# Engineering an antibody interface against an HxlR-type protein

The target was an HTH hxlR-type domain-containing protein from Sphingomonadales. Its site was a largely helical surface with adjoining loops, where aromatic and small nonpolar side chains lay among charged ones.

Target sequence: MKTYQPSRSPCPIGRAARVLGDRWVLLILREAFFGAERFEDFIEPLGINRAALTSRLAILQEAGLMVREPPEGKRARYMLTERAKALTPMYREMADWGAQHLFGEDEAPTDWATKVS

The binder was an antibody Fv, comprising the variable domains of a heavy chain (HC) and a light chain (LC).

Starting design: VH: EVQLLESGGGLVQPGGSLRLSCAASGFPIKNSELSWVRQAPGKGLEWVSSIIVPVNITYYADSVKGRFTISRDNSKNTLYLQMNSLRAEDTAVYYCARLLSFLMARLFKEDVWGQGTTVTVSS VL: QAVLTQPASLSASPGASASLTCTLRSGINVGGKFIYWYQQKPGSPPQYLLRYGTESTKQQGSGVPSRFSGSKDASANAGILLISGLQSEDEADYYCMIWLSSDVVFGGGTKLTVL

This is the structural model for those sequences.
């Protein structure tokens, strides 16, 4: 399991990429933005296996993007920190960019189902 | 029926305070992006503030930062706007709205607007 | 400089078409934005009409007639609302809107008169 090692790059994008350059990290944060908190909340929407989720939740905590509550024990919730919440504008831009550039003529993002309905 | 209903408007002197409420029915606010939008008499629409629930991420227009606070109470299914240090230019009809965005399109496909509540700031 | 610029008024005849423009400020590219359109009649809150990103990502509001459509003019850096087959009920104020990061920005609005 890789531990999070902060970048020393003078490039802010390089520093961000060390944290966010894993698709599971990006998608786990997206699910947390939509209200996912418990370990099981992340599994079905992402199709992520449990070992991969465990490792990414650890990275997110080490990077200061999530906290586990309570820190030990059962019934833990994984909560976004203020640092992670600051990523919301980036997610809006990413969603809009994907919508403008990554859908072909025969596809539409019309049925990406909600987790809460 | 999905509805938003604003209340709490009124006449207030410059420098005063007022709290607006927005009661939601037909949907829970706990998974919503909710906004306040105002319209001064004879003028266009101006966004004031938004909150992303459940995570309580808040955003404000520059004209109201430091003076207004958006909040919510999930148990009452109600959004609030606390307005402090009111100025004459804050005079407007204040709408509560669930605005559409592509980011939230996964959750919601319709916008919802209340009928508005009038705030008049005058001495 | 305003983020979104709309002409203050526009007139058109019943049965004709009206083309309402929403021009983005220099430095904001229309190709990267969804343009949202709202109709507002006197005494009422705004009503969502549609949004346009591309033909693949556009979305019509519930119950909004197909004679309302969106597009973009990249050379003018503008969103376009086209209303064809104009009816007297289309007389209203029309606002464009974008998300700019997490801020919401409305245009100044266009008053459409149907003569």
């Amino acid at each position: 399991m890789k531990t999070y090692q902060p970048s020393r790059s003078p490039c802010p994008i390089g520093r961000a990429a060390r944290v966010l350059g894993d698709r599971w990290v990006l998608l786990i944060l997206r699910e947390a933005f939509f209200g996912a908190e418990r370990f099981e909340d992340f599994i079905e929407p992402l199709g992520i296996n449990r070992a991969a989720l465990t490792s990414r939740l650890a990275i997110l905590q080490e990077a200061g993007l999530m906290v586990r509550e309570p820190p030990e024990g059962k019934r833990a919730r994984y909560m976004l920190t203020e640092r992670a919440k600051a990523l919301t504008p980036m997610y809006r831009e990413m969603a809009d960019w994907g919508a403008q550039h990554l859908f072909g003529e025969d596809e539409a993002p019309t049925d990406w189902a909600t987790k809460v309905s | 029926e999905v509805q938003l209903l604003e209340s709490g408007g009124g006449l207030v002197q410059p420098g005063g305070s007022l709290r607006l409420s927005c009661a939601a029915s037909g949907f829970p606010i706990k998974n919503s992006e909710l906004s306040w939008v105002r319209q001064a008499p004879g003028k266009g629409l101006e966004w004031v503030s938004s909150i992303i629930v459940p995570v309580n991420i808040t955003y404000y227009a520059d004209s109201v930062k430091g003076r207004f606070t958006i909040s919510r109470d999930n148990s009452k299914n109600t959004l609030y706007l606390q307005m402090n240090s009111l100025r004459a230019e804050d005079t407007a009809v204040y709408y509560c709205a669930r605005l559409l965005s592509f980011l939230m399109a996964r959750l919601f496909k319709e916008d919802v607007w209340g009928q508005g509540t009038t705030v008049t700031v005058s001495s | 400089q305003a983020v979104l610029t709309q002409p203050a008024s526009l007139s058109a005849s019943p049965g004709a078409s009206a083309s309402l423009t929403c021009t983005l400020r220099s430095g904001i590219n229309v190709g990267g934005k969804f343009i949202y359109w709202y109709q507002q009649k006197p005494g009422s809150p705004p009503q969502y009409l549609l949004r346009y990103g591309t033909e693949s990502t556009k979305q019509q509001g519930s119950g909004v007639p197909s004679r309302f459509s969106g597009s973009k003019d990249a050379s003018a850096n503008a969103g376009i609302l086209l209303i064809s087959g104009l009816q007297s009920e289309d007389e209203a104020d029309y606002y464009c809107m974008i998300w700019l990061s997490s801020d919401v920005v409305f245009g100044g609005g266009t008053k459409l008169t149907v003569l």

All structures and outcomes described here were computed from models of the interface, not measured. Numbering is sequential along each chain; binder residues carry HC or LC, and unprefixed residues belong to the target.

At the start, HC Glu33, HC Arg106 and LC Lys33 formed salt bridges with Arg92, Glu31 and Glu93, respectively, while CDR-H2 and CDR-H3 packed around Phe34. Each round edited the incumbent, the best design up to that point.

## Round 1: LC W99Y

LC W99Y scored about level with the starting design, which remained the incumbent. Tyrosine lay against Arg92 as tryptophan had, although LC Ser101 lost its backbone hydrogen bond to that arginine. Either aromatic ring apparently sufficed at this CDR-L3 position.

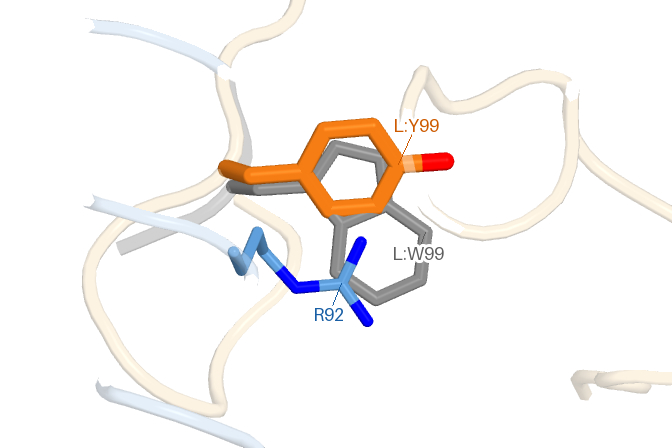
LC W99Y beside Arg92, with the old side chain gray, the new one orange and the target blue. In every panel, a dashed line is a polar contact in that particular model; the text goes by what most predictions agree on, which may be fewer bonds.

## Round 2: LC G31N

LC G31N made no appreciable difference to predicted binding and was set aside. Glycine and asparagine alike only grazed Gln100, so the added amide in CDR-L1 found no real partner.

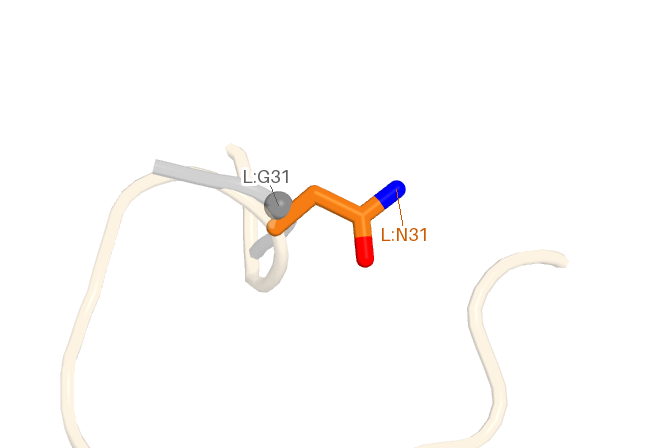
LC G31N, with no target residue near enough to be drawn.

## Round 3: HC A105E

HC A105E gave a better predicted binder and became the incumbent. This CDR-H3 position merely brushed Trp112 before and after, and the glutamate formed no salt bridge with the target. Nearby HC Leu103 gained packing against Ala95, which may reflect a small loop adjustment, but the edited residue's own contacts did not explain the gain.

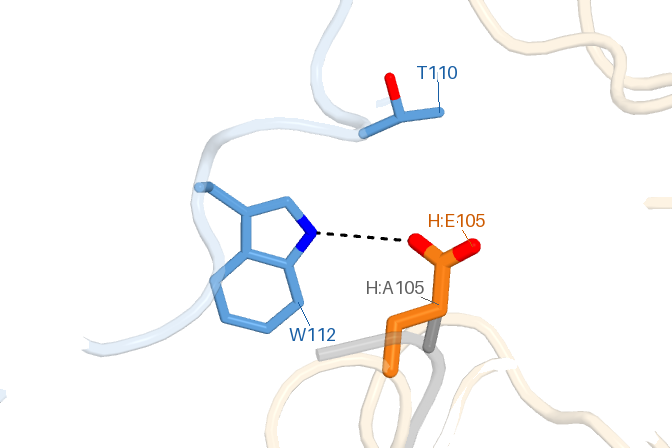
HC A105E with Thr110 and Trp112.

## Round 4: HC E33Q, HC F102M and LC K33S

Together, HC E33Q, HC F102M and LC K33S scored far below the incumbent. The variant could not be placed reliably on the target, leaving its contacts unknown. Previously, HC Phe102 had covered Ala95, Ala99, Pro109 and Trp112, while HC Glu33 and LC Lys33 had paired with Arg92 and Glu93. Removing the charges that complemented these adjacent residues was a plausible cause, though no edit was isolated.

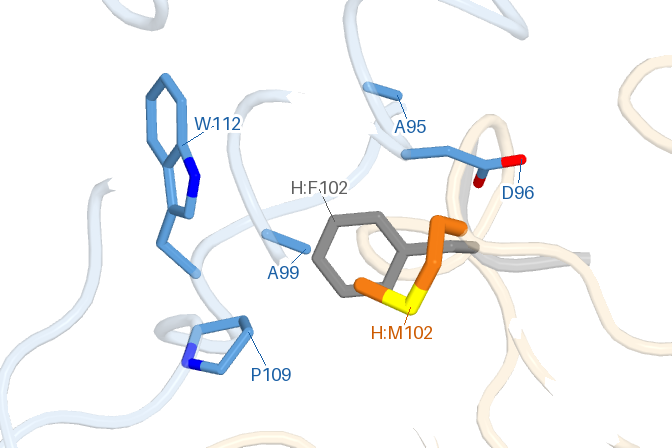
HC F102M among Ala95, Asp96, Ala99, Pro109 and Trp112.

## Round 5: HC R106S

With HC R106S, the design was expected to be a weaker binder. The CDR-H3 arginine had paired with Glu31 and packed against Phe34, Trp112, Ala113 and Thr114, whereas serine scarcely reached Trp112. HC Phe102 and HC Leu103 also lost contact with Ala95. Arginine's reach and charge seemed to outweigh any repulsion from nearby Arg30.

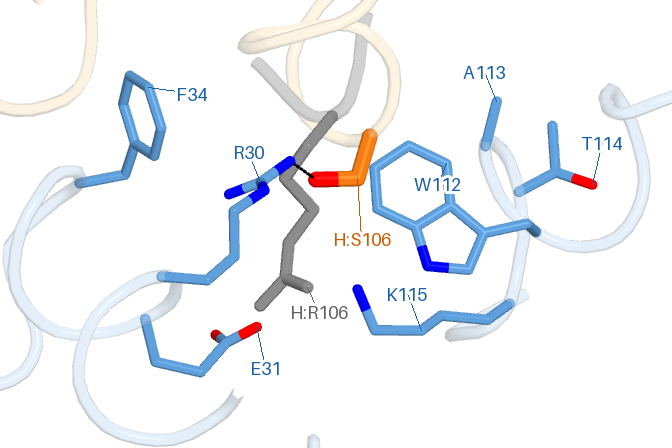
HC R106S with Arg30, Glu31, Phe34 and Trp112 through Lys115.

## Round 6: HC V55F and LC F34N

Pairing HC V55F with LC F34N produced a far poorer predicted binder. No dependable model of the complex emerged. HC Val55 had rested on Phe33 and made a backbone hydrogen bond to Lys85; LC Phe34 had covered Asp96 and Ala99. Crowding in CDR-H2, lost aromatic packing in CDR-L1, or both could have been responsible.

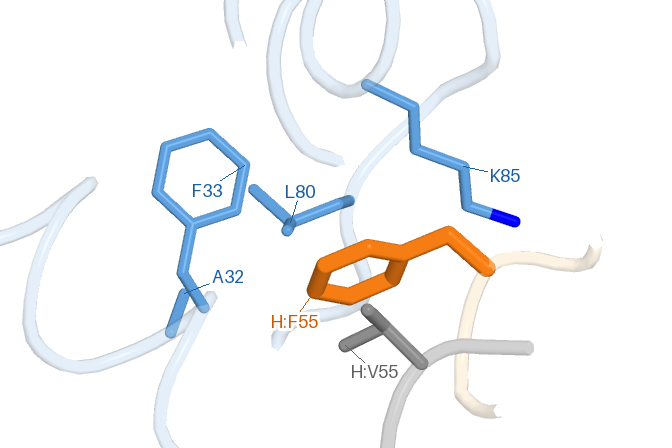
HC V55F near Ala32, Phe33, Leu80 and Lys85.

## Round 7: HC I52W and HC F102M

HC I52W with HC F102M scored above the incumbent, and both edits were carried forward. Where isoleucine had only skimmed the target, HC Trp52 packed against Phe34 and hydrogen-bonded to the Phe33 backbone. An indole suits such a site because it offers both a broad face and an NH donor.

Flexible HC Met102 retained Ala95, Ala99 and Pro109, exchanging Trp112 for Asp96. HC Leu103 shifted from Tyr91 and Ala95 to Phe34, and CDR-L1 gained contacts with Gln100, while LC Ser56 lost its hydrogen bond to Gly104. Neither edit could be credited alone.

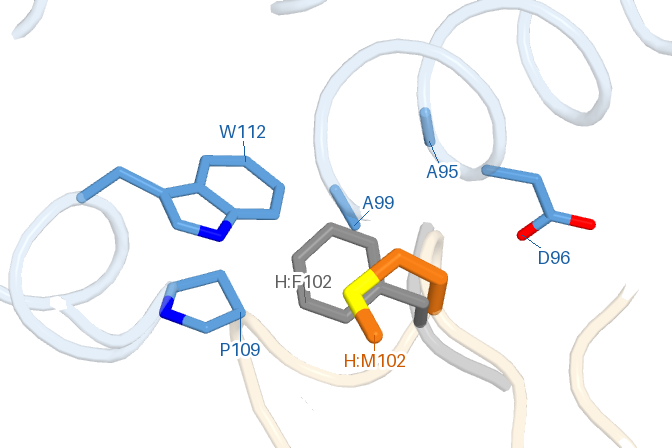
HC F102M against Ala95, Asp96, Ala99, Pro109 and Trp112.

## Round 8: HC R106V

HC R106V was a poorer predicted binder than the new incumbent. Valine touched Asp111 and Ala113 but gave up the Glu31 salt bridge and the packing against Phe34 and Trp112. Like serine, it appeared unable to replace a long, charged side chain.

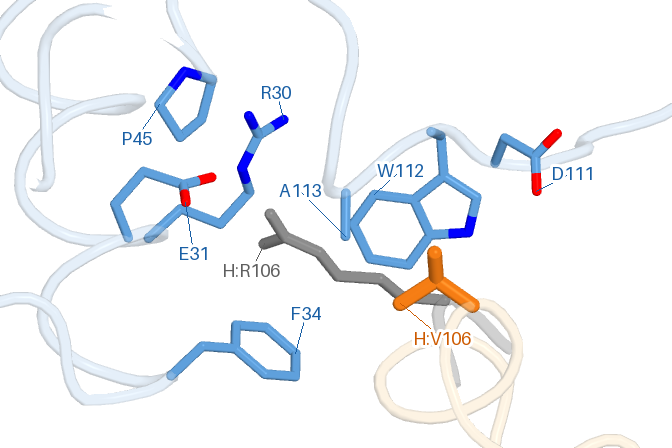
HC R106V with Arg30, Glu31, Phe34 and Asp111 through Ala113.

## Round 9: HC V55I

Predicted binding was essentially unchanged by HC V55I, so the incumbent stood. Isoleucine preserved the contacts with Phe33 and Leu80 and the backbone hydrogen bond to Lys85, adding packing against that lysine. The extra carbon fitted without clear benefit.

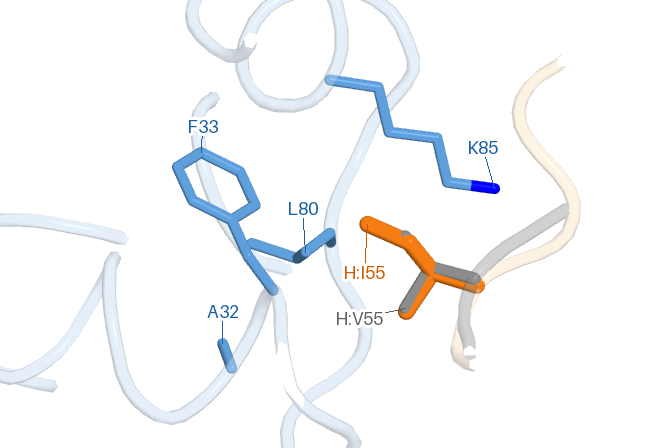
HC V55I beside Ala32, Phe33, Leu80 and Lys85.

## Round 10: HC W52M and HC Y59K

The combination of HC W52M and HC Y59K scored below the incumbent. Methionine, lacking a ring or side-chain donor, lost the Phe33 hydrogen bond and Phe34 packing, and HC Leu103 also left Phe34. HC Tyr59 had lightly touched Thr88 and Pro89, while lysine made no persistent contact. Losing the indole seemed the likelier cause, but the effects were not separated.

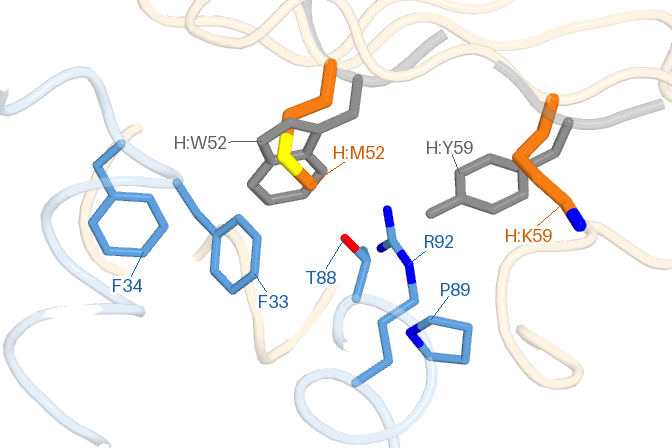
HC W52M and HC Y59K with Phe33, Phe34, Thr88, Pro89 and Arg92.

## Round 11: HC Y59V and LC G53E

The variant carrying HC Y59V and LC G53E was expected to be a much weaker binder. Valine lost the tyrosine's glancing contacts. In CDR-L2, the new glutamate packed against Gln100 and hydrogen-bonded to it, but LC Lys33 and LC Phe34 lost their hold on that residue. The glutamate may have displaced more useful partners, although the contacts did not clearly account for so large a drop.

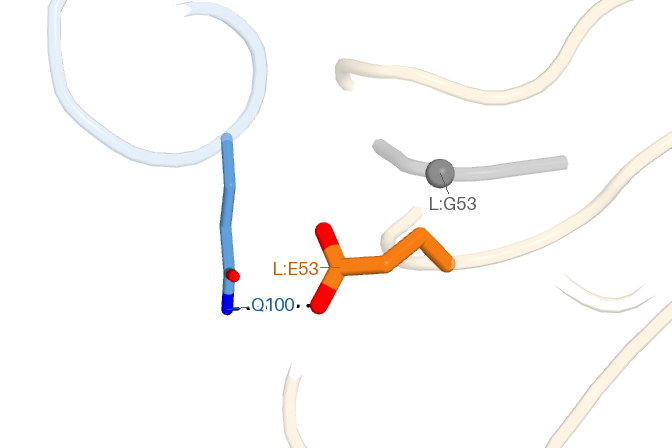
LC G53E beside Gln100.

## Round 12: HC Y59H, HC R106K and LC K33M

HC Y59H, HC R106K and LC K33M yielded a poorer predicted binder. HC His59 had no lasting target contact, and HC Lys106 preserved the Glu31 salt bridge and aromatic packing but lost Ala113. LC Met33 kept the backbone hydrogen bond to Gln100 yet could not pair with Glu93. That missing salt bridge was a reasonable suspect, though any of the edits could have contributed.

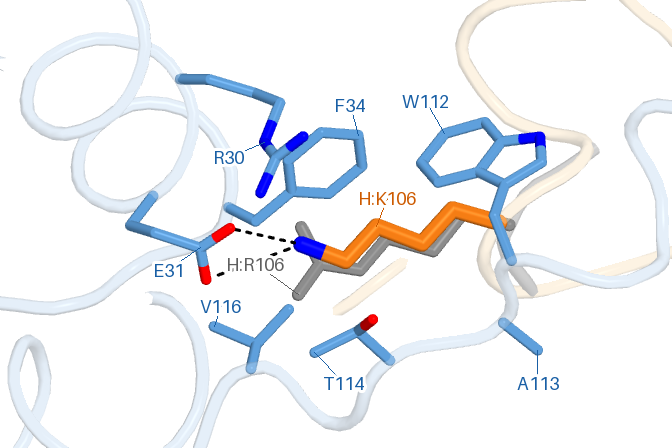
HC R106K with Arg30, Glu31, Phe34, Trp112 and Ala113.

## Round 13: HC N31L, HC W52I and LC T57E

A design combining HC N31L, HC W52I and LC T57E scored far below the incumbent. HC position 31 engaged the target in neither form. Restoring HC Ile52 removed tryptophan's interactions with Phe33 and Phe34, echoing round 10. LC Glu57 kept Ala99 and Pro109 and added Phe103, but placing a charge among these nonpolar residues may have carried a further cost in desolvation.

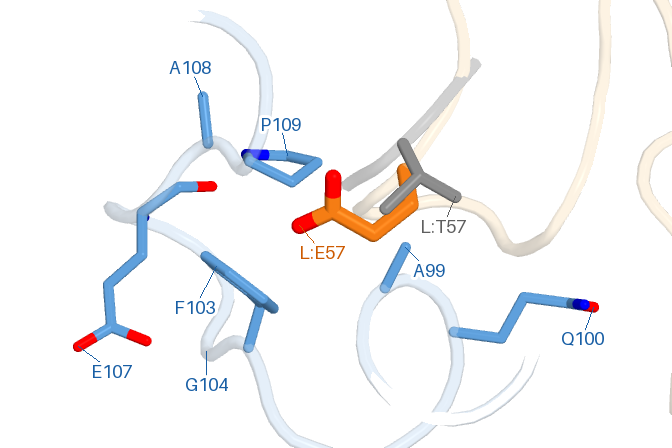
LC T57E with Ala99, Gln100, Phe103, Glu107 and Pro109.

## Round 14: LC G32N

LC G32N scored on a par with the incumbent and was not adopted in this round. Glycine had made only marginal contact with Asp96 and Gln100; asparagine hydrogen-bonded to His101, while HC Met102 lost Asp96. A new hydrogen bond often gains little because it replaces one with water, as may have happened here.

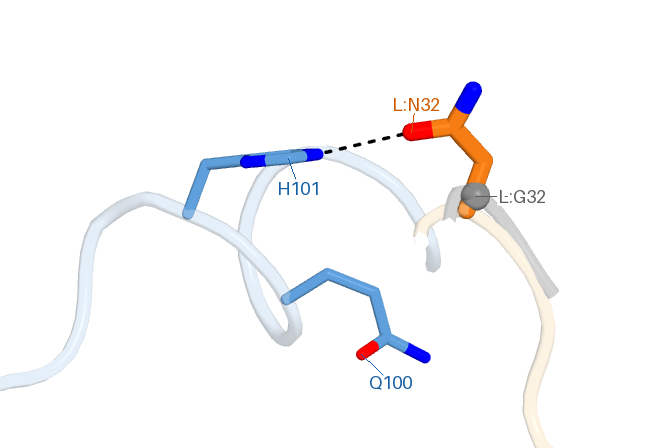
LC G32N near Gln100 and His101.

## Round 15: LC K33S and LC W99Y

LC K33S plus LC W99Y was expected to be a weaker binder. Serine kept the backbone bond to Gln100 but lost the Glu93 salt bridge. Tyrosine still lay against Arg92, although LC Ser101 lost its backbone hydrogen bonds to Arg92 and Glu93. Since LC W99Y had been neutral in the starting design, suspicion fell mainly on removing the lysine.

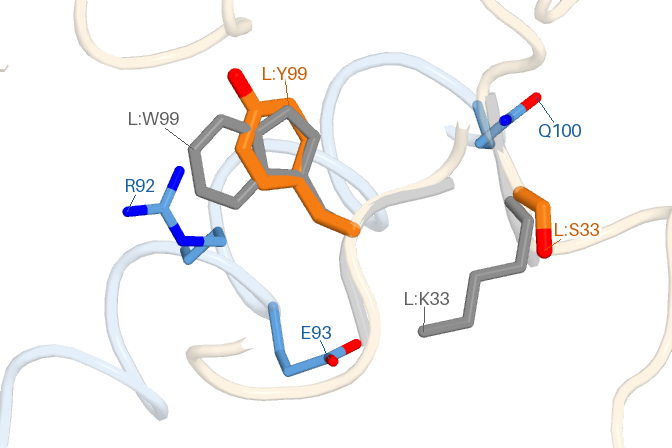
LC K33S and LC W99Y with Arg92, Glu93 and Gln100.

## Round 16: HC V55I, HC I57V and LC G32N

HC V55I, HC I57V and LC G32N together made a better predicted binder, which became the incumbent. HC Ile55 added packing against Lys85, the smaller HC Val57 maintained its own, and LC Asn32 only brushed Gln100 and His101. HC Leu103 regained Ala95 as HC Met102 lost Asp96.

HC V55I and LC G32N had each been neutral alone, and HC I57V was never tested singly. Redistributing bulk around Lys85 may have improved the fit, but the gain belonged to the combination.

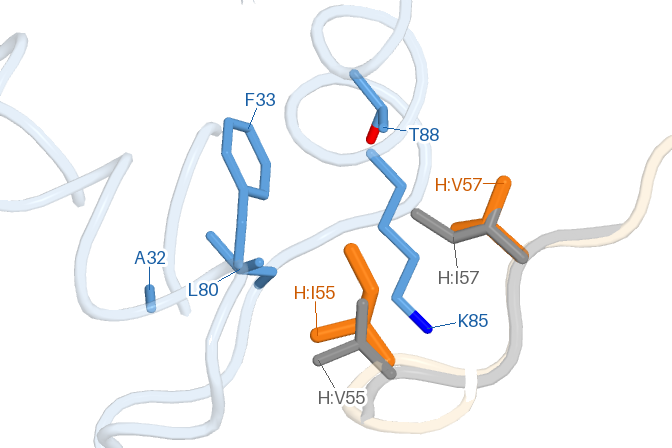
HC V55I and HC I57V with Ala32, Phe33, Leu80, Lys85 and Thr88.

## Round 17: HC R106E and HC L107R

HC R106E with HC L107R scored below the incumbent. Glutamate switched the salt bridge from Glu31 to Arg30 and packed against Trp112 and Ala113, but left Phe34. HC Arg107 touched Phe34 as leucine had. New contacts from HC Tyr59 to Thr88 and HC Met102 to Asp96 did not rescue the design. Reduced or more polar coverage of Phe34 was a possible explanation.

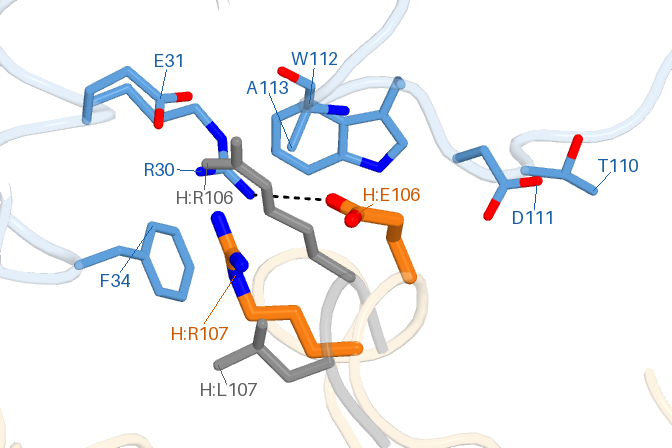
HC R106E and HC L107R with Arg30, Glu31, Phe34 and Thr110 through Ala113.

## The final design

The round 16 design was the best overall, a far better predicted binder than the start, with a confidently modelled interface. It carried HC I52W, V55I, I57V, F102M and A105E, together with LC G32N.

Final design: VH: EVQLLESGGGLVQPGGSLRLSCAASGFPIKNSELSWVRQAPGKGLEWVSSIWVPINVTYYADSVKGRFTISRDNSKNTLYLQMNSLRAEDTAVYYCARLLSMLMERLFKEDVWGQGTTVTVSS VL: QAVLTQPASLSASPGASASLTCTLRSGINVGNKFIYWYQQKPGSPPQYLLRYGTESTKQQGSGVPSRFSGSKDASANAGILLISGLQSEDEADYYCMIWLSSDVVFGGGTKLTVL

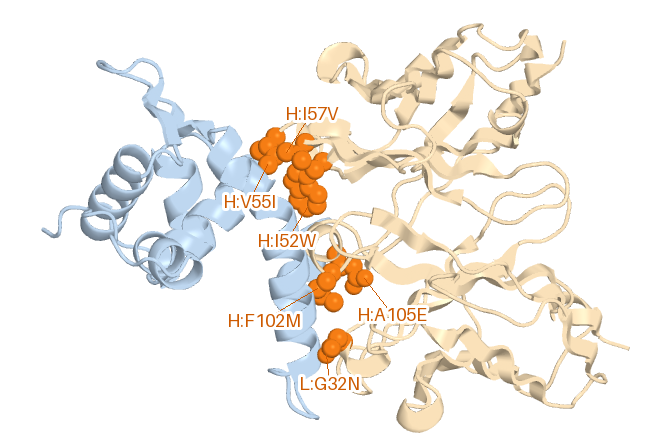
The final complex, with the target pale blue, the binder pale orange and side chains differing from the start as orange spheres.

## What the target wanted from a binder

The predictions favored close packing around Phe34, supplied by HC Trp52, HC Pro54, HC Leu103, HC Met104 and HC Leu107, with the tryptophan also bonding to the Phe33 backbone. Medium-sized aliphatic residues at HC positions 55 and 57 suited the surface around Lys85, and HC Met102 fitted the patch of Ala95, Ala99 and Pro109. Glutamate was preferred to alanine at HC position 105, for unclear reasons.

They also favored complementary charges: HC Arg106 for Glu31, LC Lys33 for Glu93 and HC Glu33 for Arg92, with an aromatic ring at LC position 99 alongside. Support was firmest for HC Arg106, where single edits to short, uncharged residues lowered predicted binding.

Other changes to avoid, inferred only from combined edits, were removing the remaining salt bridges, replacing HC Trp52, HC Tyr59 or LC Phe34, putting phenylalanine at HC position 55, and introducing glutamate at LC positions 53 or 57.